Interviewer: The target is micrococcal nuclease from Alphaproteobacteria, possibly a single domain of it: MSNSRFVEAGTGSIDCVVDGDTFWLRGAKIRIADIDTPELSPPRCECERQNGMAATQRLLEILNPGPIVLKSTTRDEDRFGRKLRVVFRGDRSVGDVLVAEGLARKWEGSRRGWCD

The starting design is a 94-residue minibinder: MTPNERKLLLADQLEAFIKREKGITPMQRQDMKMIVKLLRIFADPNDTADDAGPVRSDLRIAIRALKEQIDDPDLKALLDEIKEALTEFYIANQ

Folding the sequences together gives this model.
Amino acid sequence: MSNSRFVEAGTGSIDCVVDGDTFWLRGAKIRIADIDTPELSPPRCECERQNGMAATQRLLEILNPGPIVLKSTTRDEDRFGRKLRVVFRGDRSVGDVLVAEGLARKWEGSRRGWCD
Amino acid sequence: MTPNERKLLLADQLEAFIKREKGITPMQRQDMKMIVKLLRIFADPNDTADDAGPVRSDLRIAIRALKEQIDDPDLKALLDEIKEALTEFYIANQ
């Protein structure tokens, strides 16, 4: 297999998805800028678990078909060492796709609303 | 020793492991560096750590992966102490 293939994290692959807003690309951990997805470790409720699993799977599906483009933000890393990037498939932000599909929200300083 | 002093000691111990160990992968190294930064952030009484919530998944997954991938009893014991020291952040039902 000559094409890059993202899998779920924990397999040893250098290209893997951690959750709906975080993935590894070629050994660098990428945090998709300015969005938040439901928490999976641990989820606070069954609804958050299901939506977080959906976001994780959707990100995997978006990253795998072909090339993506990473654009830096004003900050290169968060203070935890994750690379902050806006991620594009063609002309469309992957973060915006996830938000439009209800699988992510724009980061506004609050994580509430997944368990309503 | 205070809980914050313990966090700093554990951070120093993990950082020393990172510097001396030649067989860890870049991904393992980055995860260990993330854990060191988290320990130091939570040890700082002036840091509210308001942006730490999103790294809970990363922390849990990173500790599990490191323990599974690196067969080093001293590292496993160190990671268990780190998990204990970060219990309030790490606990699922809070």

Where do they meet?

Designer: Binder helices 2 and 3, with the loop between them, lie across the target's strands and loops. The target offers nonpolar surface at I14, V18, W24 and F80, positive charge at K29, R79 and R82, and negative charge at D19 and E39. All structures and shifts in binding here are computed, not measured.

Interviewer: Would L to Y at position 38 hurt the binder's grip?

Designer: Yes, predicted binding weakens. Binder L38, in helix 2, rests against target F80. The variant has no reliable pose, but the larger, more polar tyrosine may fit poorly beside that ring.

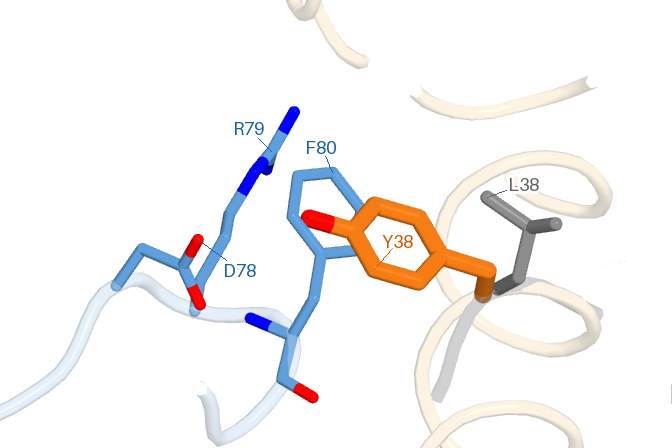
L to Y at position 38, overlaid on the earlier pose near target R79 and F80, with the old side chain gray, the new orange and target residues blue. Here and below, any dashes link polar atoms that lie close in one sampled model; the description keeps to bonds found in a majority of the models.

Interviewer: Would K to W at position 37, with S to L at 57, be a step backward?

Designer: Yes, modelled binding worsens. Binder K37 lies against target F80, and binder S57, in helix 3, hydrogen-bonds to target E39. Leucine lacks serine's hydroxyl and tryptophan adds bulk, but the new pose is uncertain and either could be responsible.

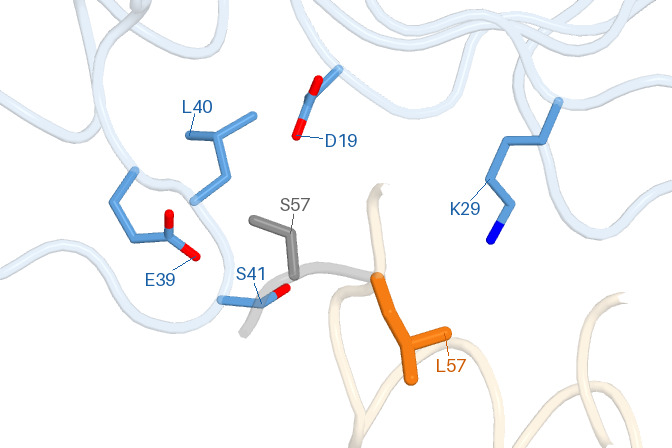
S to L at position 57, overlaid on the earlier pose near target E39, L40 and S41.

Interviewer: Would D to N at position 51, with D to A at 58, help or hurt?

Designer: Hurt, by prediction. Binder D51, in the loop, forms a salt bridge with target R79, while D58, in helix 3, pairs with target K29 and R82. No clear pose emerges, plausibly because both negative charges are gone.

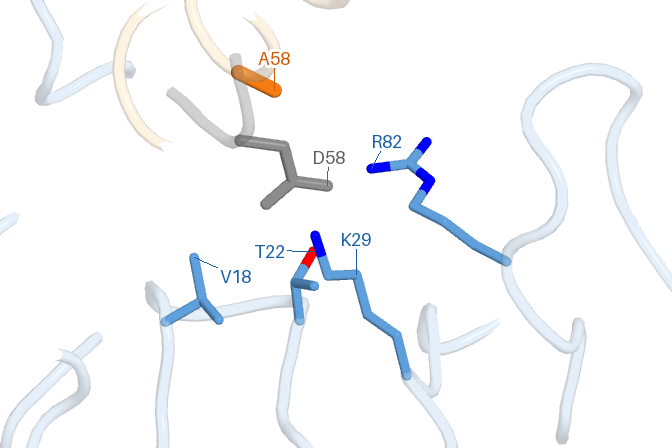
D to A at position 58, overlaid on the earlier pose near target K29 and R82.

Interviewer: Would D to F at position 31 loosen the binder's hold?

Designer: Yes, weaker binding is expected. Binder D31, in helix 2, touches target W24 and pairs with target K29. Phenylalanine's placement is unresolved, but it cannot supply that salt bridge, which may explain the loss.

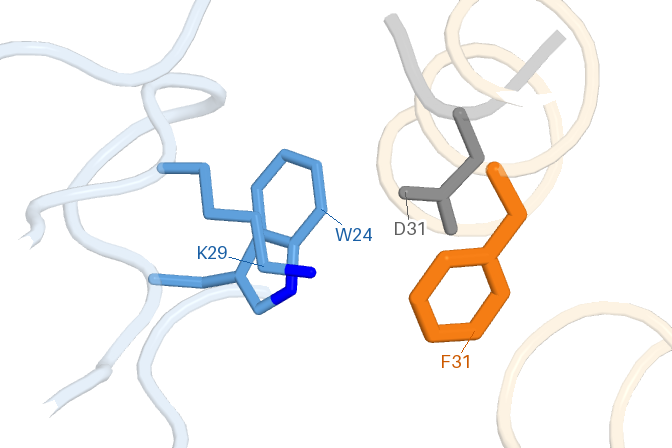
D to F at position 31, beside target W24 and K29.

Interviewer: Would I to D at position 41, with R to N at 60, set the binder back?

Designer: Yes, computed binding worsens. Binder I41 sits against target R79 and F80, and binder R60 against target S41. Losing nonpolar surface beside F80 could matter, though with paired changes and no dependable pose, the cause stays open.

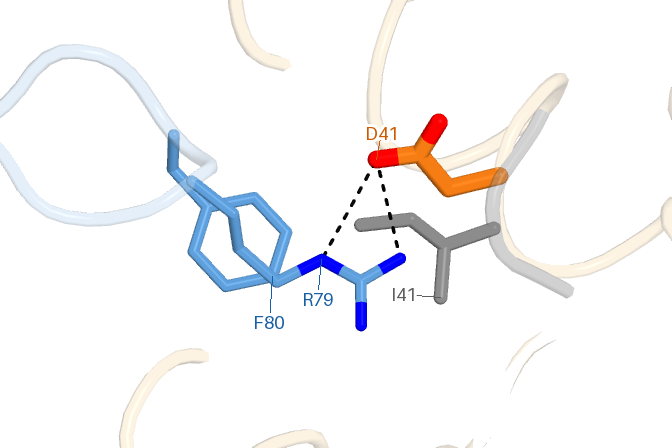
I to D at position 41, beside target R79 and F80.

Interviewer: Would M to H at position 27, with A to V at 92, help or hurt?

Designer: The prediction is that it hurts. Binder M27, in helix 2, nestles against target I14, W24 and G27, whereas binder A92, in helix 4, makes no lasting contact. That casts suspicion on the polar histidine, but the variant's pose is too uncertain to say more.

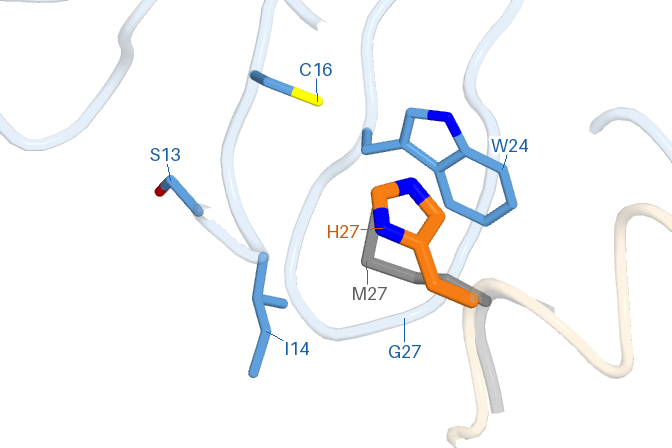
M to H at position 27, beside target I14, W24 and G27.

Interviewer: Would D to E at position 58 weaken the grip?

Designer: Yes, it is predicted to. Glutamate keeps the charge that pairs with target K29 and R82, yet the binder finds no convincing pose. The extra carbon probably misplaces that charge.

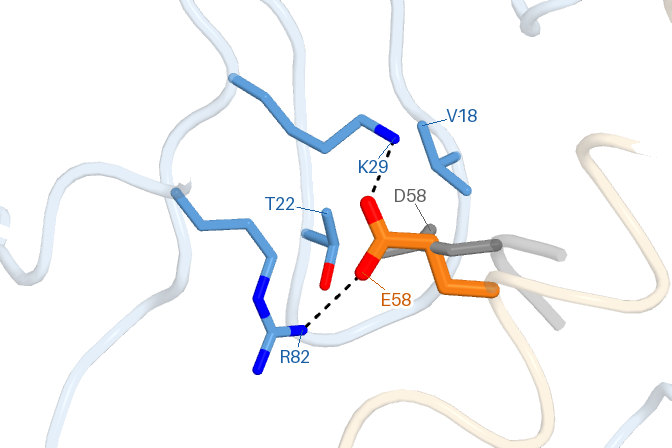
D to E at position 58, beside target V18, K29 and R82.

Interviewer: Would Q to A at position 30, with I to V at 41, be a step backward?

Designer: No, the prediction is more like standing still. Alanine still touches target W24 but loses glutamine's hydrogen bond to the target's G81 backbone. Valine keeps isoleucine's contacts with target R79 and F80. Smaller side chains seem tolerable here, and the starting design remains the running best.

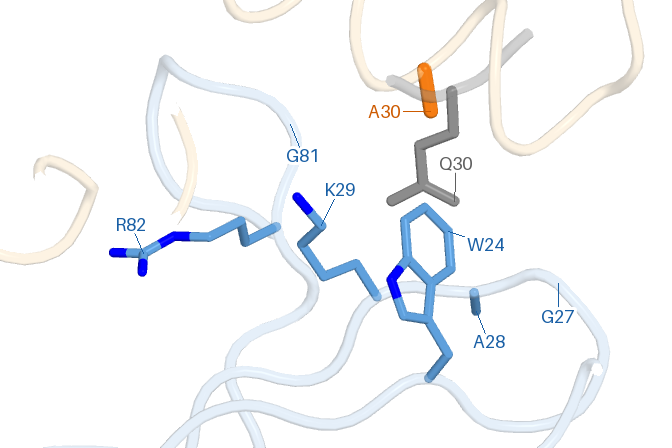
Q to A at position 30, beside target W24, G27 and G81.

Interviewer: Would P to N at position 26, with A to I at 65, help or hurt?

Designer: Help, by a large predicted margin. Neither original residue holds a steady contact. Now binder I65, in helix 3, reaches target A9 and G10, while N26, in helix 2, just grazes target G27. Elsewhere, binder R56 gains a salt bridge to target E39, binder S57 loses a hydrogen bond to it, and binder Q30 switches its hydrogen bond from target G81 to G27. The added nonpolar packing is a plausible cause, though neither change appears alone. Both carry forward in the new running best.

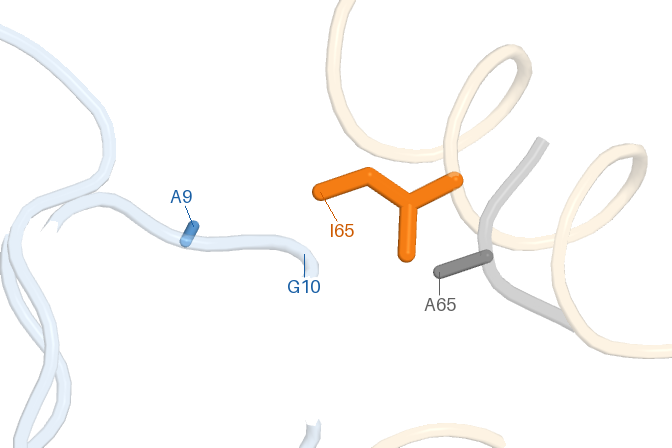
A to I at position 65, beside target A9 and G10.

Interviewer: Would M to K at position 27 hurt that design's grip?

Designer: Yes, predicted binding falls sharply. In the running best, methionine lies against target S13, I14, W24 and G27. Lysine yields no trustworthy pose, probably because burying a charge against this largely nonpolar patch is costly.

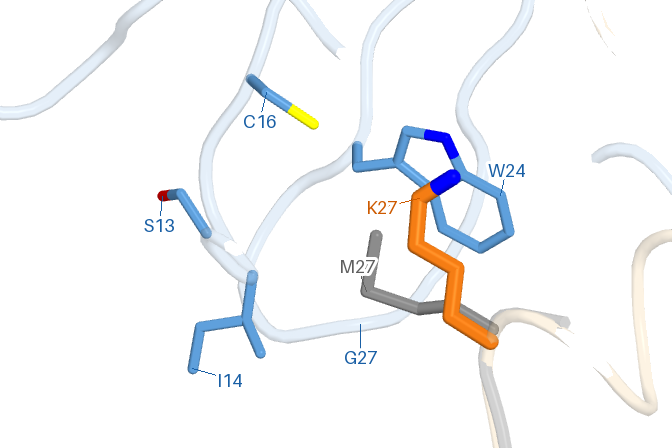
M to K at position 27, overlaid on the earlier pose near target S13, I14 and W24.

Interviewer: Would D to Y at position 51 be a step backward?

Designer: Yes, modelled binding is far worse. Aspartate pairs with target R79, and with tyrosine the pose is unresolved. Lost charge is a likely reason, consistent with the earlier variant containing asparagine here, and bulk may add to it.

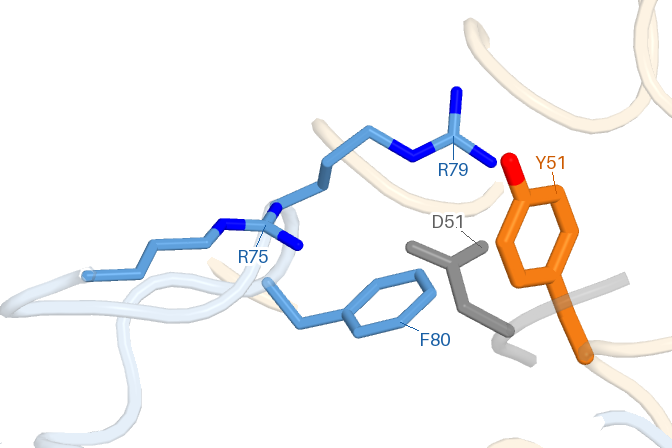
D to Y at position 51, overlaid on the earlier pose near target R79 and F80.

Interviewer: Would M to K at position 27, together with A to E at 49, help or hurt?

Designer: Hurt badly, the prediction says. Binder A49, in the loop, only brushes target R79, and the variant has no settled pose. Lysine alone already brings a large loss, and glutamate does not rescue it.

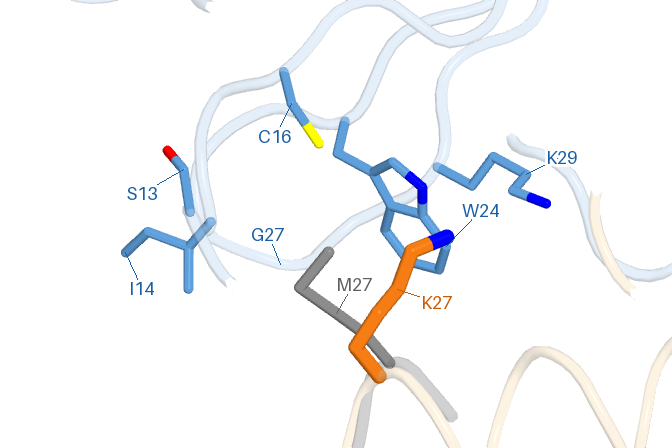
M to K at position 27, overlaid on the earlier pose near target I14, W24 and K29.

Interviewer: Would I to D at position 61 loosen the hold?

Designer: Yes, computed binding weakens. Binder I61, in helix 3, leans on target V18. Aspartate keeps that contact and adds a hydrogen bond to target S41, but sits near the target's acidic D19 and E39. Repulsion probably outweighs the new bond, and binder R56 also loses its salt bridge to E39.

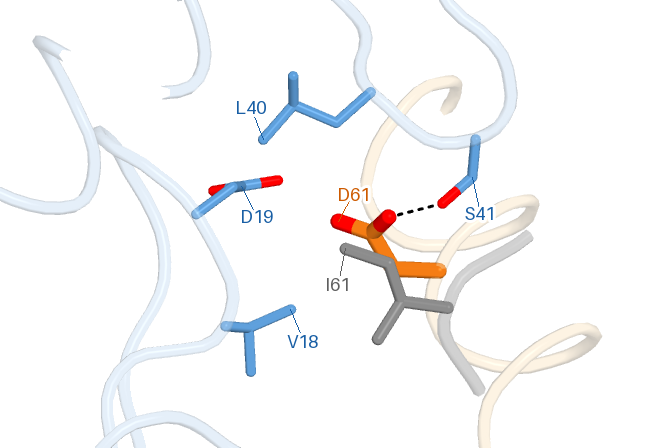
I to D at position 61, beside target V18, D19 and S41.

Interviewer: Would R to F at position 60 be a step backward?

Designer: No, it is a large predicted step forward. Arginine, in helix 3, touches target S41 and P42 and hydrogen-bonds to their backbone. Phenylalanine simply rests on S41, while in helix 2, binder M34 now meets target R82 and binder F42 meets target F80. The local contacts don't explain the gain, though the ring may let the whole binder sit better. This variant becomes the running best.

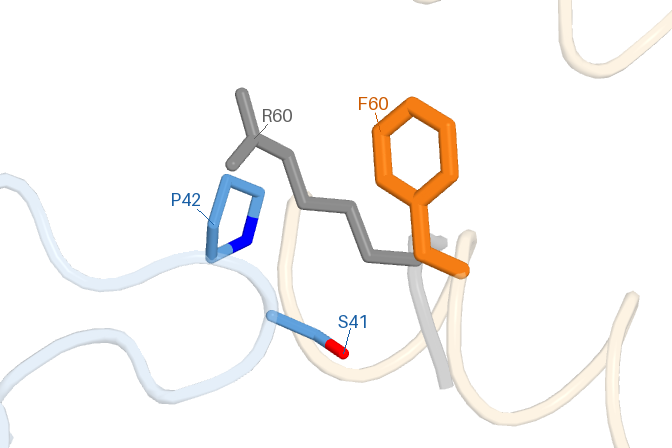
R to F at position 60, beside target S41 and P42.

Interviewer: Would P to G at position 54, with V to L at 55, help or hurt?

Designer: It is expected to hurt. Binder P54, in helix 3, presses against target W107, whereas glycine only skims several charged target residues. Leucine retains valine's contacts with target F80 and R82, but binder M34 loses contact with R82, and binder F42 and D51 with F80. Glycine's flexibility or leucine's bulk could be disturbing the fit.

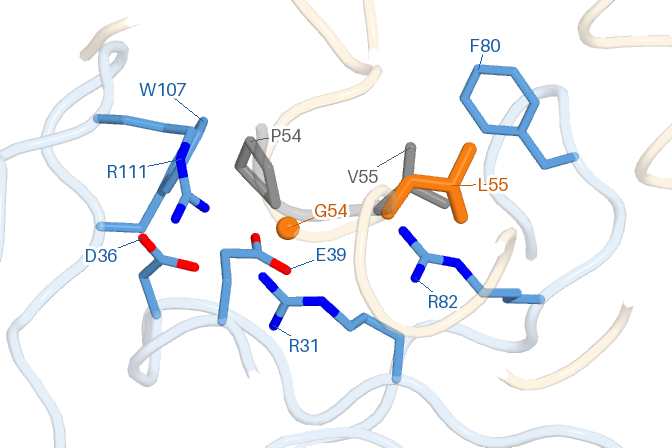
P to G at position 54 and V to L at 55, beside target F80, R82 and W107.

Interviewer: Would I to E at position 41, with A to E at 49, hurt the grip?

Designer: Yes, predicted binding drops. Binder E41 forms a salt bridge with target R79 and still touches F80, while binder E49 has no stable contact. An exposed salt bridge may not repay the loss of isoleucine's nonpolar packing, although position 49 could contribute.

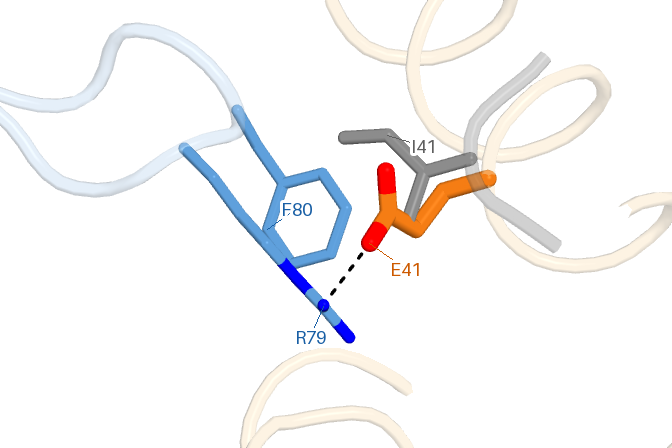
I to E at position 41, beside target R79 and F80.

Interviewer: Would P to E at position 54 set the binder back?

Designer: No, modelled binding stays about level. Glutamate trades proline's contact with target W107 for salt bridges to target R31 and R82, but approaches the target's acidic D78. Gains and costs may cancel, and the running best is unchanged.

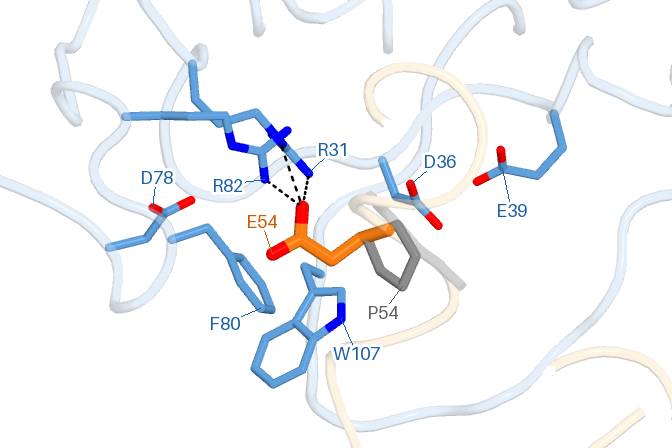
P to E at position 54, beside target R31, D78, R82 and W107.

Interviewer: Which design is best overall?

Designer: The one carrying P to N at position 26, R to F at 60 and A to I at 65. It has a confidently modelled interface and is predicted to bind far better than the start. Its sequence is: MTPNERKLLLADQLEAFIKREKGITNMQRQDMKMIVKLLRIFADPNDTADDAGPVRSDLFIAIRILKEQIDDPDLKALLDEIKEALTEFYIANQ

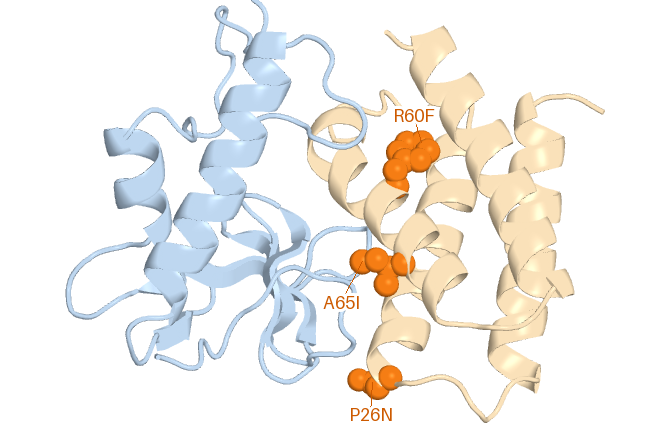
The whole final complex, with the target pale blue, the binder pale orange and side chains that differ from the start as orange spheres.

Interviewer: What does this target want from a binder?

Designer: The predictions favor nonpolar packing combined with precisely placed acids. For packing, that means binder M27 against target I14 and W24, binder L38 and isoleucine or valine at 41 against target F80, binder I61 on target V18, and binder F60 on target S41. They also favor binder I65 reaching target A9 and G10, at least alongside binder N26.

For charge, they favor aspartates at binder positions 31, 51 and 58, facing the target's K29, R79 and R82. At 58, even glutamate falls short. Binder position 54 tolerates glutamate, and 30 appears to tolerate alanine.

They argue against removing those aspartates, and against lysine at 27, tyrosine at 38, aspartate at 61 and probably either acid at 41. A new hydrogen bond or salt bridge does not by itself improve predicted binding here, so weigh it against the packing it replaces and the charges around it.